Side-chain replacements in a minibinder against a GIY-YIG domain

The site on this GIY-YIG domain-containing protein, from Bacteria candidate phyla, poses a mixed chemical problem. Aromatic rings lie among threonines, loop backbone and several basic side chains, so a binder must cover nonpolar surface while compensating the polar groups it takes out of water. All structures and binding effects described here are inferred by computation, and none has been observed experimentally.

The target sequence is MEEQIYAVYIMTNFENTTLYTGFSSQLKQRIWQHKQKLVPGFTQKYNLTKLVYFEVGDDYDSTLAREKQIKAGSRADKIKLIESKNPKWLDFYDEL

The starting design, an 87-residue minibinder, is QDVIITDENMHLFVKALDRQIREDPDANTDAILDFVGKVFFPKGGKHKAVTISEVIKRAEKKLSKKNLKVLKKALKEFEKEVKEENQ

Backbone model:
């Protein structure tokens, strides 16, 4: 039986200044695409390649609602969330 | 003359925006990035060259006052840097 998981994640640049919130059912592949600059658009130009936060869920609607909640927050709100689990701002990609 | 944001000078705008975001903890970077993405990549395809004036005009309709302030500061800094590089 295949269990589907969903992830809400936050990407940043190397300076840890610009924060981008996303949603994916294939987190590792999605972050790899960001790192390869294969996600078209402005995020490609911004070099948002460091994964600094993620949450997983097994329910599409509740996980998507969580993404919208995080996305609506200020930069300060997102920083507090990140630092609650990642105070050193490490790239979590290698843990995926 | 109204400066055009092109694929070639986009990196100057990115640097300016990053600096202004750093200075403003109240800005919502997701909202700003979603907006500029729609302006410069309207159908997910090729970059669309856009003037500073057009970006501001569209931003005034779509962004909150706080996010608009950050974007305007970034555009002003970008404009200055483009003109200085052309000297």
């Amino acid at each position: 039986m295949e269990e589907q998981i969903y992830a809400v994640y936050i990407m940043t640049n190397f300076e840890n200044t610009t924060l981008y919130t996303g949603f994916s059912s294939q987190l590792k592949q999605r972050i790899w695409q960001h790192k390869q600059k294969l996600v078209p658009g402005f995020t490609q130009k911004y070099n948002l390649t460091k994964l600094v936060y993620f949450e997983v869920g097994d329910d599409y609607d509740s996980t998507l609602a969580r993404e919208k909640q995080i996305k609506a927050g200020s930069r300060a709100d997102k920083i507090k969330l990140i630092e609650s689990k990642n105070p050193k701002w490490l790239d979590f990609y290698d843990e995926l | 003359q109204d400066v055009i944001i092109t694929d070639e000078n986009m990196h100057l705008f990115v640097k300016a925006l990053d600096r202004q975001i750093r200075e403003d903890p109240d800005a919502n970077t997701d909202a700003i990035l979603d907006f500029v993405g729609k302006v410069f990549f309207p159908k997910g395809g090729k970059h669309k060259a856009v003037t500073i004036s057009e970006v501001i005009k569209r931003a005034e309709k779509k962004l909150s006052k706080k996010n608009l302030k950050v974007l305007k500061k970034a555009l002003k800094e970008f404009e200055k840097e483009v003109k200085e590089e052309n000297q």

In the starting model, the binder's first helix lays M10, F13, V14 and L17 against target F42. The following loop hydrogen-bonds to the target backbone between K71 and A76. From the second helix, binder L33 meets the target's aromatic rings, while binder D30 and D34 pair with target K78 and K71, respectively. Each variant is built on the best design so far, the current lead, and compared with it.

The first variant combines I21Q and T51S and comes out far behind in the prediction. Binder I21, in the first helix, only grazes target T17, T18, Y46 and R75, and binder T51, in a loop, has no lasting target contact. The variant cannot be placed reliably on the target, and these sparse contacts do not reveal which replacement is responsible.

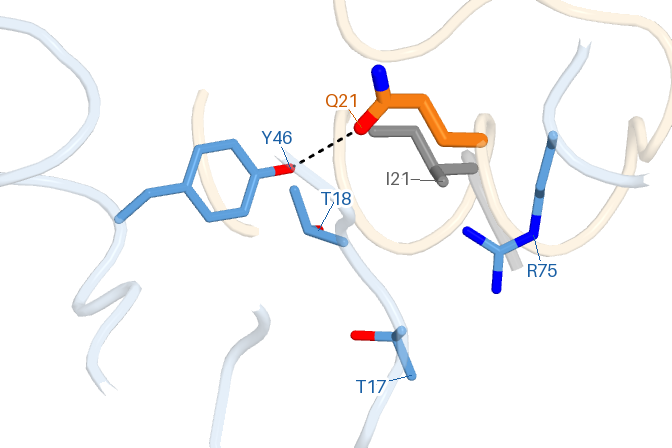
I21Q beside target T17, T18, Y46 and R75, with the old side chain gray, the new one orange and target residues blue. Throughout, dashed lines are the polar contacts of just the one model drawn; the text follows the consensus of the predictions, so the two can differ.

D7M also falls far behind. Binder D7, in the first helix, forms a salt bridge with target K45, whereas the methionine variant has no dependable bound arrangement. Methionine cannot balance the lysine's charge, which suggests that this ion pair helps position the helix.

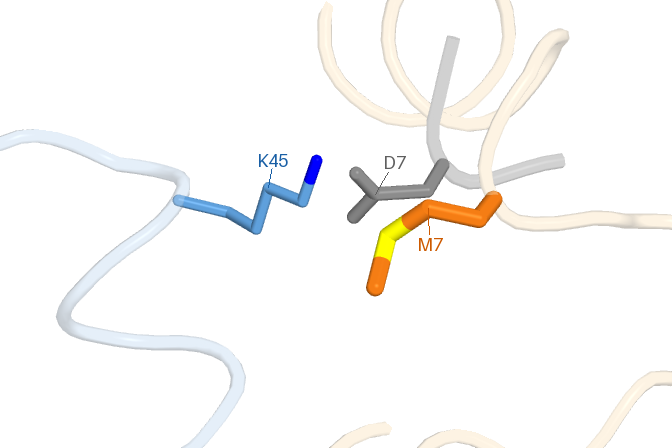
D7M with target K45.

With E23K, the design comes out behind in the prediction. Binder E23, in the first helix, makes no sustained contact with the target, yet its replacement leaves the binding geometry uncertain. The contacts offer no explanation, although added positive charge may be unwelcome near a basic site.

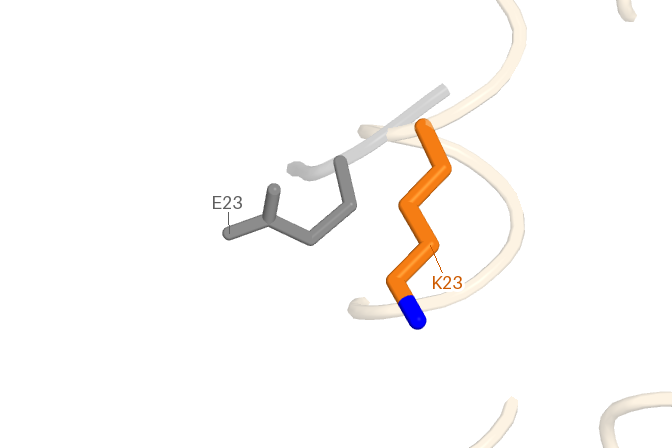
E23K, with no target residue close enough to be drawn.

The prediction puts F41R behind the current lead. Binder F41 reaches from a loop to rest against target G41, F42 and K45, and with arginine the complex is no longer well defined. Exchanging a nonpolar ring for a cation beside a lysine probably sacrifices packing and adds repulsion.

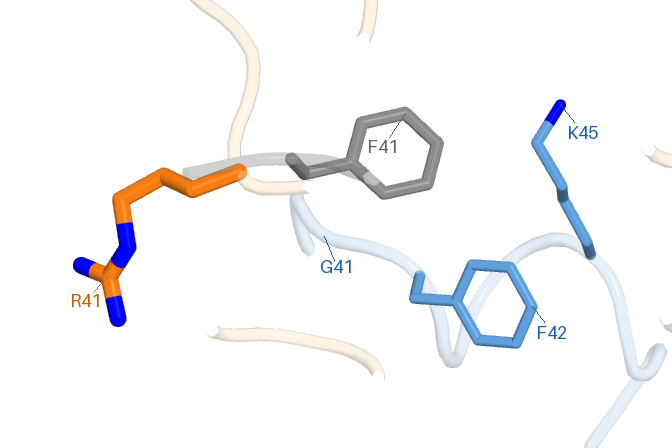
F41R with target G41, F42 and K45.

M10Q trails by a wide margin. Binder M10 lies against target F42 and K45, and the glutamine variant finds no convincing position on the target. The two side chains have similar reach, so the likely difficulty is placing a polar amide against an aromatic ring.

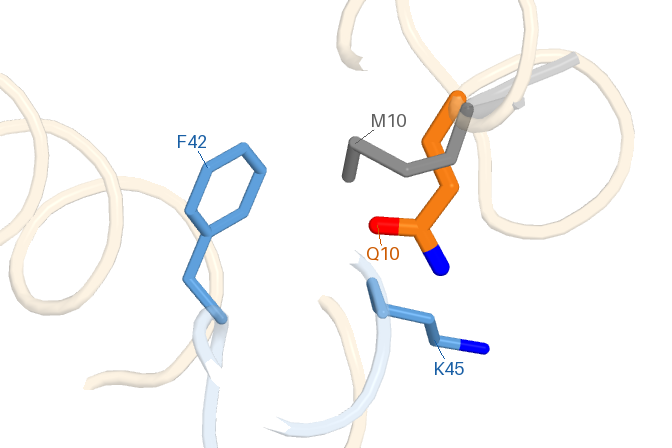
M10Q, laid onto the earlier design's pose, with target F42 and K45.

R22L likewise comes out far behind in the prediction. Binder R22, in the first helix, leans on target T17; with leucine, the binder's placement becomes unreliable. Arginine's length or charge may matter, but this modest contact hardly accounts for so large a loss.

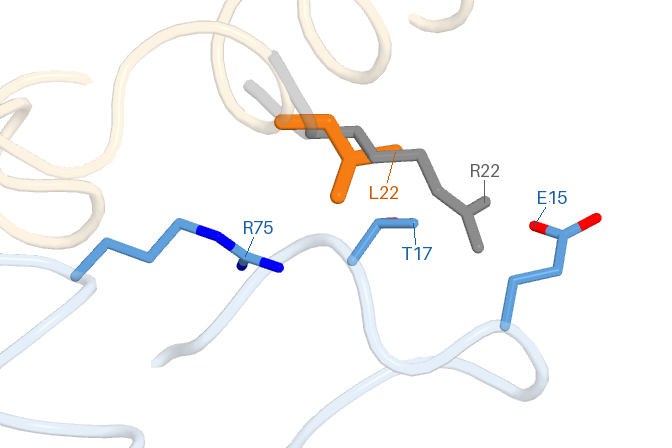
R22L with target E15, T17 and R75.

I21W lands behind the current lead. Where binder I21 merely brushes the target, tryptophan hydrogen-bonds to the backbone of target T17 and settles against target T18. However, binder F13 loses target F42, and binder L17 loses both target F42 and Y46. The bulky ring appears to gain its local contacts by displacing the helix from the aromatic patch.

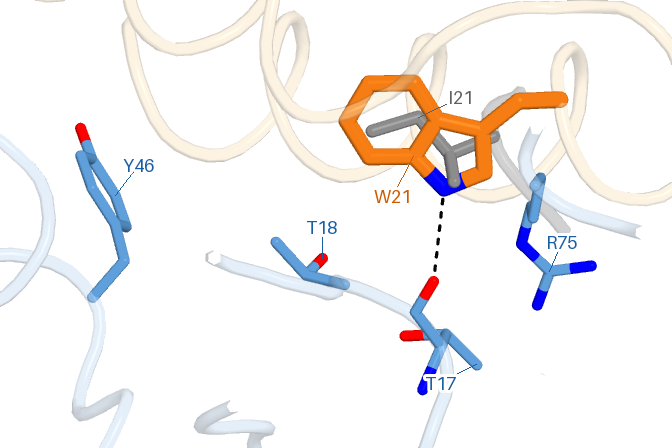
I21W with target T17, T18, Y46 and R75.

L17G ends up far behind. Binder L17 covers target F42 and Y46, and without its side chain no trustworthy complex emerges. Glycine removes that nonpolar cover and also favors helices poorly, so both the interface and the binder's fold may suffer.

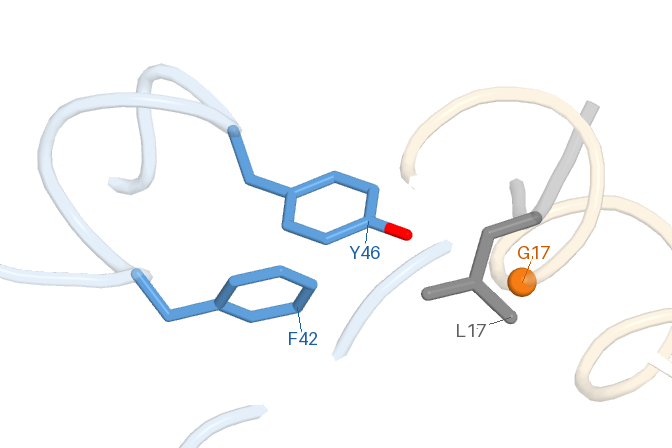
L17G with target F42 and Y46.

A27V comes out far ahead in the prediction. Binder A27, in the loop between the first two helices, makes a backbone-to-backbone hydrogen bond with target R75. Valine keeps that bond and adds side-chain packing against the same residue. Arginine has a hydrocarbon stem beneath its charged tip, and a small branched side chain plausibly covers it without disturbing the loop. This variant becomes the current lead, and V27 is carried forward.

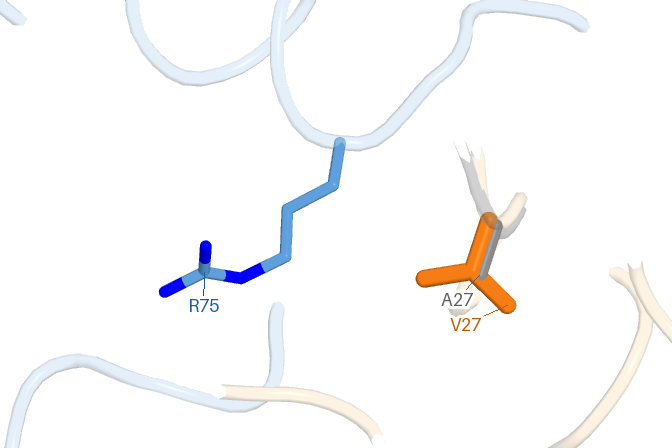
A27V with target R75.

Together, M10F and L33K put the design far behind the new lead. In that lead, binder M10 contacts target F42 and K45, and binder L33 nestles among target T18, Y20, F42 and Y46. The variant has no reliable bound geometry. Burying lysine among those rings should be costly, although this pair alone cannot separate that cost from the effect of phenylalanine.

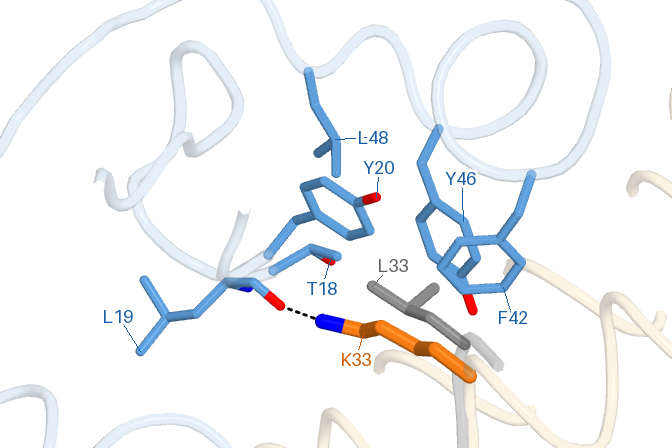
L33K with target T18, L19, Y20, F42, Y46 and L48.

The pair M10N and D26W also finishes far behind in the prediction. Asparagine gives up methionine's packing against target F42 and only skims target K45 and Y46. At binder loop position 26, tryptophan touches target S74 as lightly as aspartate does. Binder V14 loses target K45 and binder L17 loses target F42. A new salt bridge from binder D30 to target K71, and the separation of binder D18 from the like-charged target E15, evidently do not compensate. The result agrees with M10Q, but D26W may contribute.

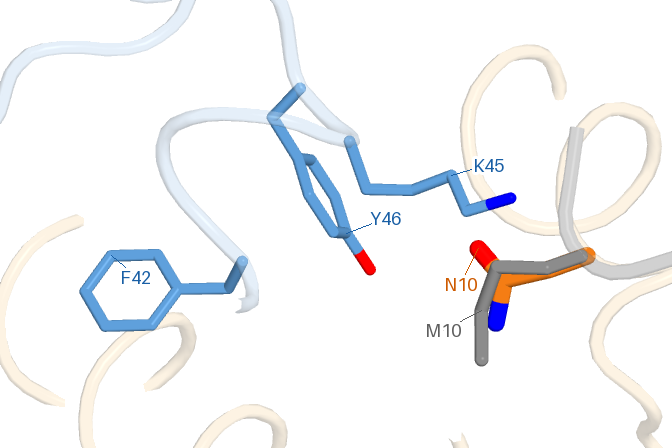
M10N with target F42, K45 and Y46.

D7P with D34E comes out behind. The binder's original aspartates form salt bridges with target K45 and K71, respectively, and neither new residue holds a steady target contact. Binder D30 also stops packing against target K78. Proline removes a charge, while glutamate keeps one but apparently misplaces it; their separate costs are unknown.

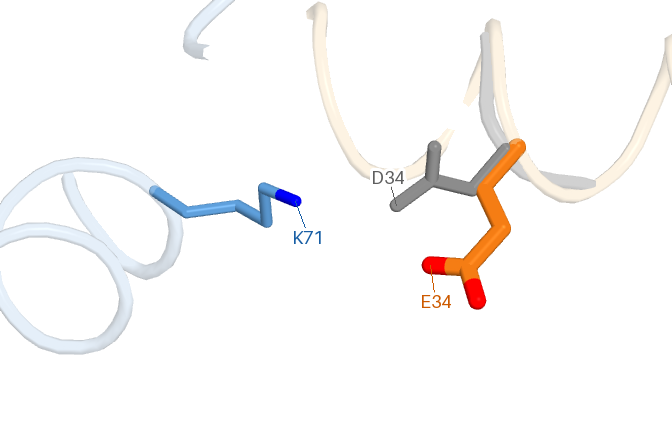
D34E with target K71.

The prediction places R22Y with D24E far behind. Tyrosine preserves binder R22's packing against target T17, while glutamate loses the faint contact between the binder's loop residue D24 and target R75. Binder D30 gains a salt bridge to target K71, but binder M10 leaves target K45. These shifts explain the large loss poorly, although touching target T17 is clearly no guarantee of a good outcome.

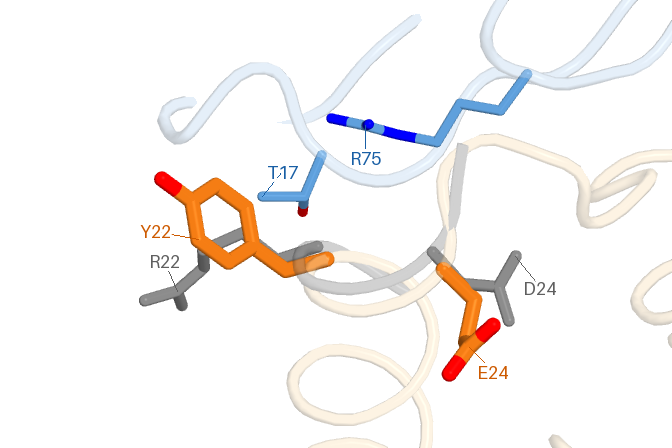
R22Y and D24E with target T17 and R75.

Although chemically conservative, D7E with F41Y falls behind. The salt bridge from binder position 7 to target K45 dwindles to a glancing contact, while tyrosine keeps phenylalanine's contacts with target G41, F42 and K45. Binder M10 and V14 both lose target K45, and binder F13 loses target F42. The longer acid or the added hydroxyl may shift the first helix, but neither is tested alone.

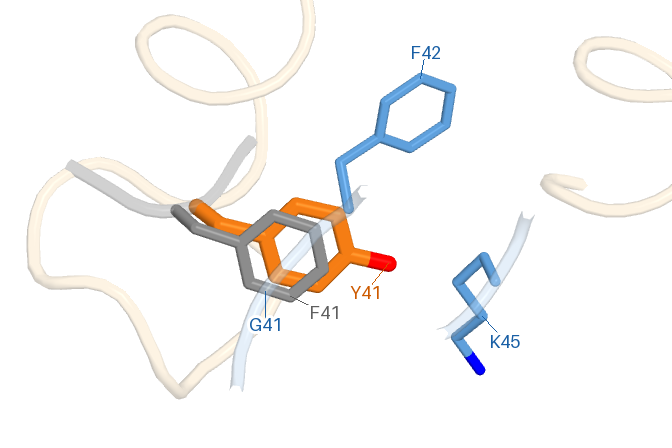
F41Y with target G41, F42 and K45.

On its own, M10F comes out behind in the prediction. Phenylalanine retains methionine's contact with target K45 but loses target F42. Binder F13 and V14 also lose that ring, and V14 parts from target K45. Alongside the amide replacements, this suggests that the position needs a flexible shape as well as nonpolar character. The loss is smaller than that of the pair with L33K, implying that the lysine adds a penalty of its own.

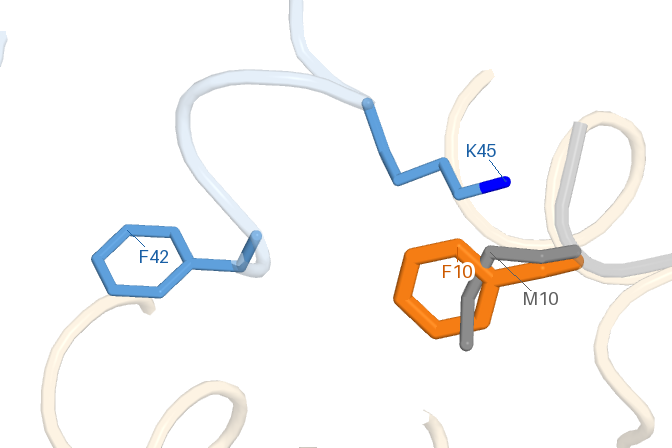
M10F with target F42 and K45.

N28S drops the design far behind. From the binder's loop, N28 hydrogen-bonds to the backbone of target K71 and A72 and also to target K78. With serine, the model settles on no credible arrangement, probably because a short hydroxyl side chain cannot span the same partners.

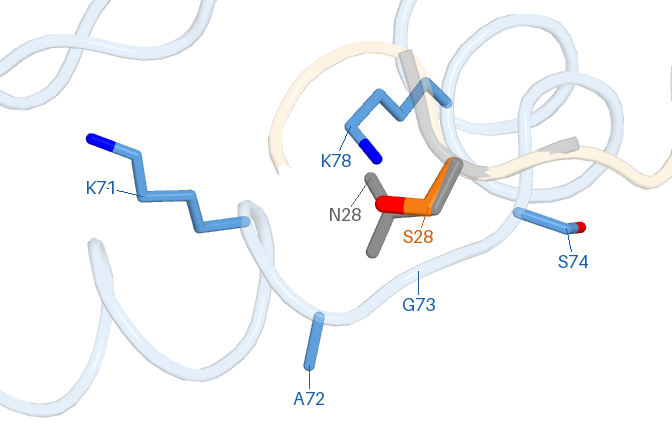
N28S, laid onto the earlier design's pose, with target K71, A72, G73, S74 and K78.

At the same position, N28E is also far behind in the prediction, with the binder's placement again uncertain. Glutamate could attract target K78, but it is longer than asparagine and cannot donate hydrogen bonds to backbone carbonyls. Both results point to a need for the amide's reach and its combination of donor and acceptor.

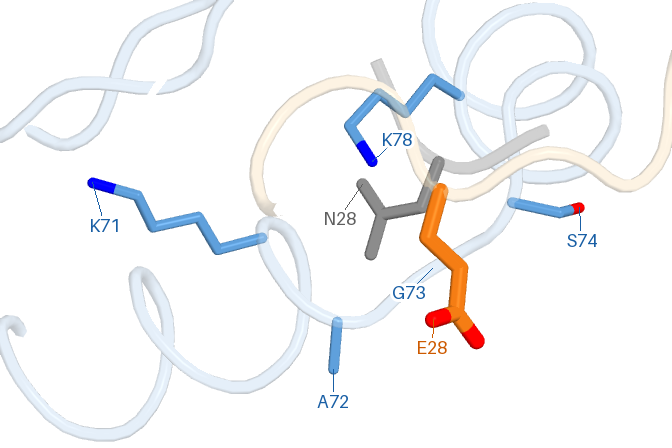
N28E with target K71, A72, G73, S74 and K78.

H47Q with N67D comes out ahead. Binder H47, in a loop, has no regular target contact, whereas glutamine lightly brushes target K45. Binder position 67, in the fourth helix, makes no steady contact before or after. Elsewhere, binder D18 gains packing against target T17 and loses a hydrogen bond to target T18. The added negative charge may suit the basic site, but the contacts do not explain the gain, and neither replacement can claim it alone. Both are retained.

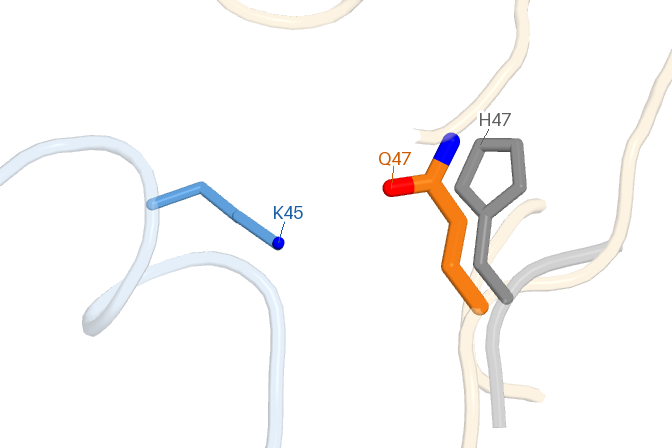
H47Q with target K45.

This variant is the best overall. It carries A27V, H47Q and N67D, comes out far ahead of the starting design in the prediction, and has a confidently modelled interface.

The final sequence is QDVIITDENMHLFVKALDRQIREDPDVNTDAILDFVGKVFFPKGGKQKAVTISEVIKRAEKKLSKKDLKVLKKALKEFEKEVKEENQ

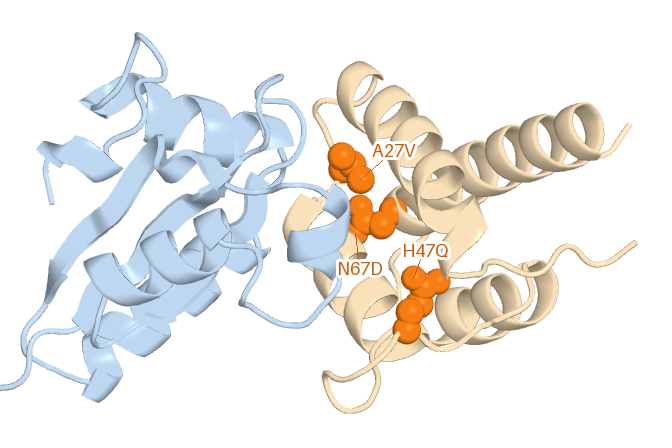
The final complex, with the target pale blue, the binder pale orange and the side chains that differ from the start as orange spheres.

Against this target, the predictions favor closely fitted nonpolar cover for target F42 and Y46. In the binder, this means flexible methionine at 10, leucine at 17 and 33, and phenylalanine at 41, with F13, V14 and V36 completing the modelled patch. The binder's loop is best served by valine at 27 against target R75 and asparagine at 28 for the hydrogen bonds around target K71, A72 and K78. Aspartates at binder positions 7, 30 and 34 pair with target K45, K78 and K71, respectively; D30 is untested, and the variants with longer acids at 7 or 34 lose the corresponding bridge. The predictions also favor keeping binder I21, R22 and E23 and adopting Q47 and D67 together, for less clear reasons. They disfavor polar or positive groups against the target's aromatic rings, glycine at binder position 17, and bulky rings at binder positions 10 or 21, which appear to pull neighboring residues away from target F42.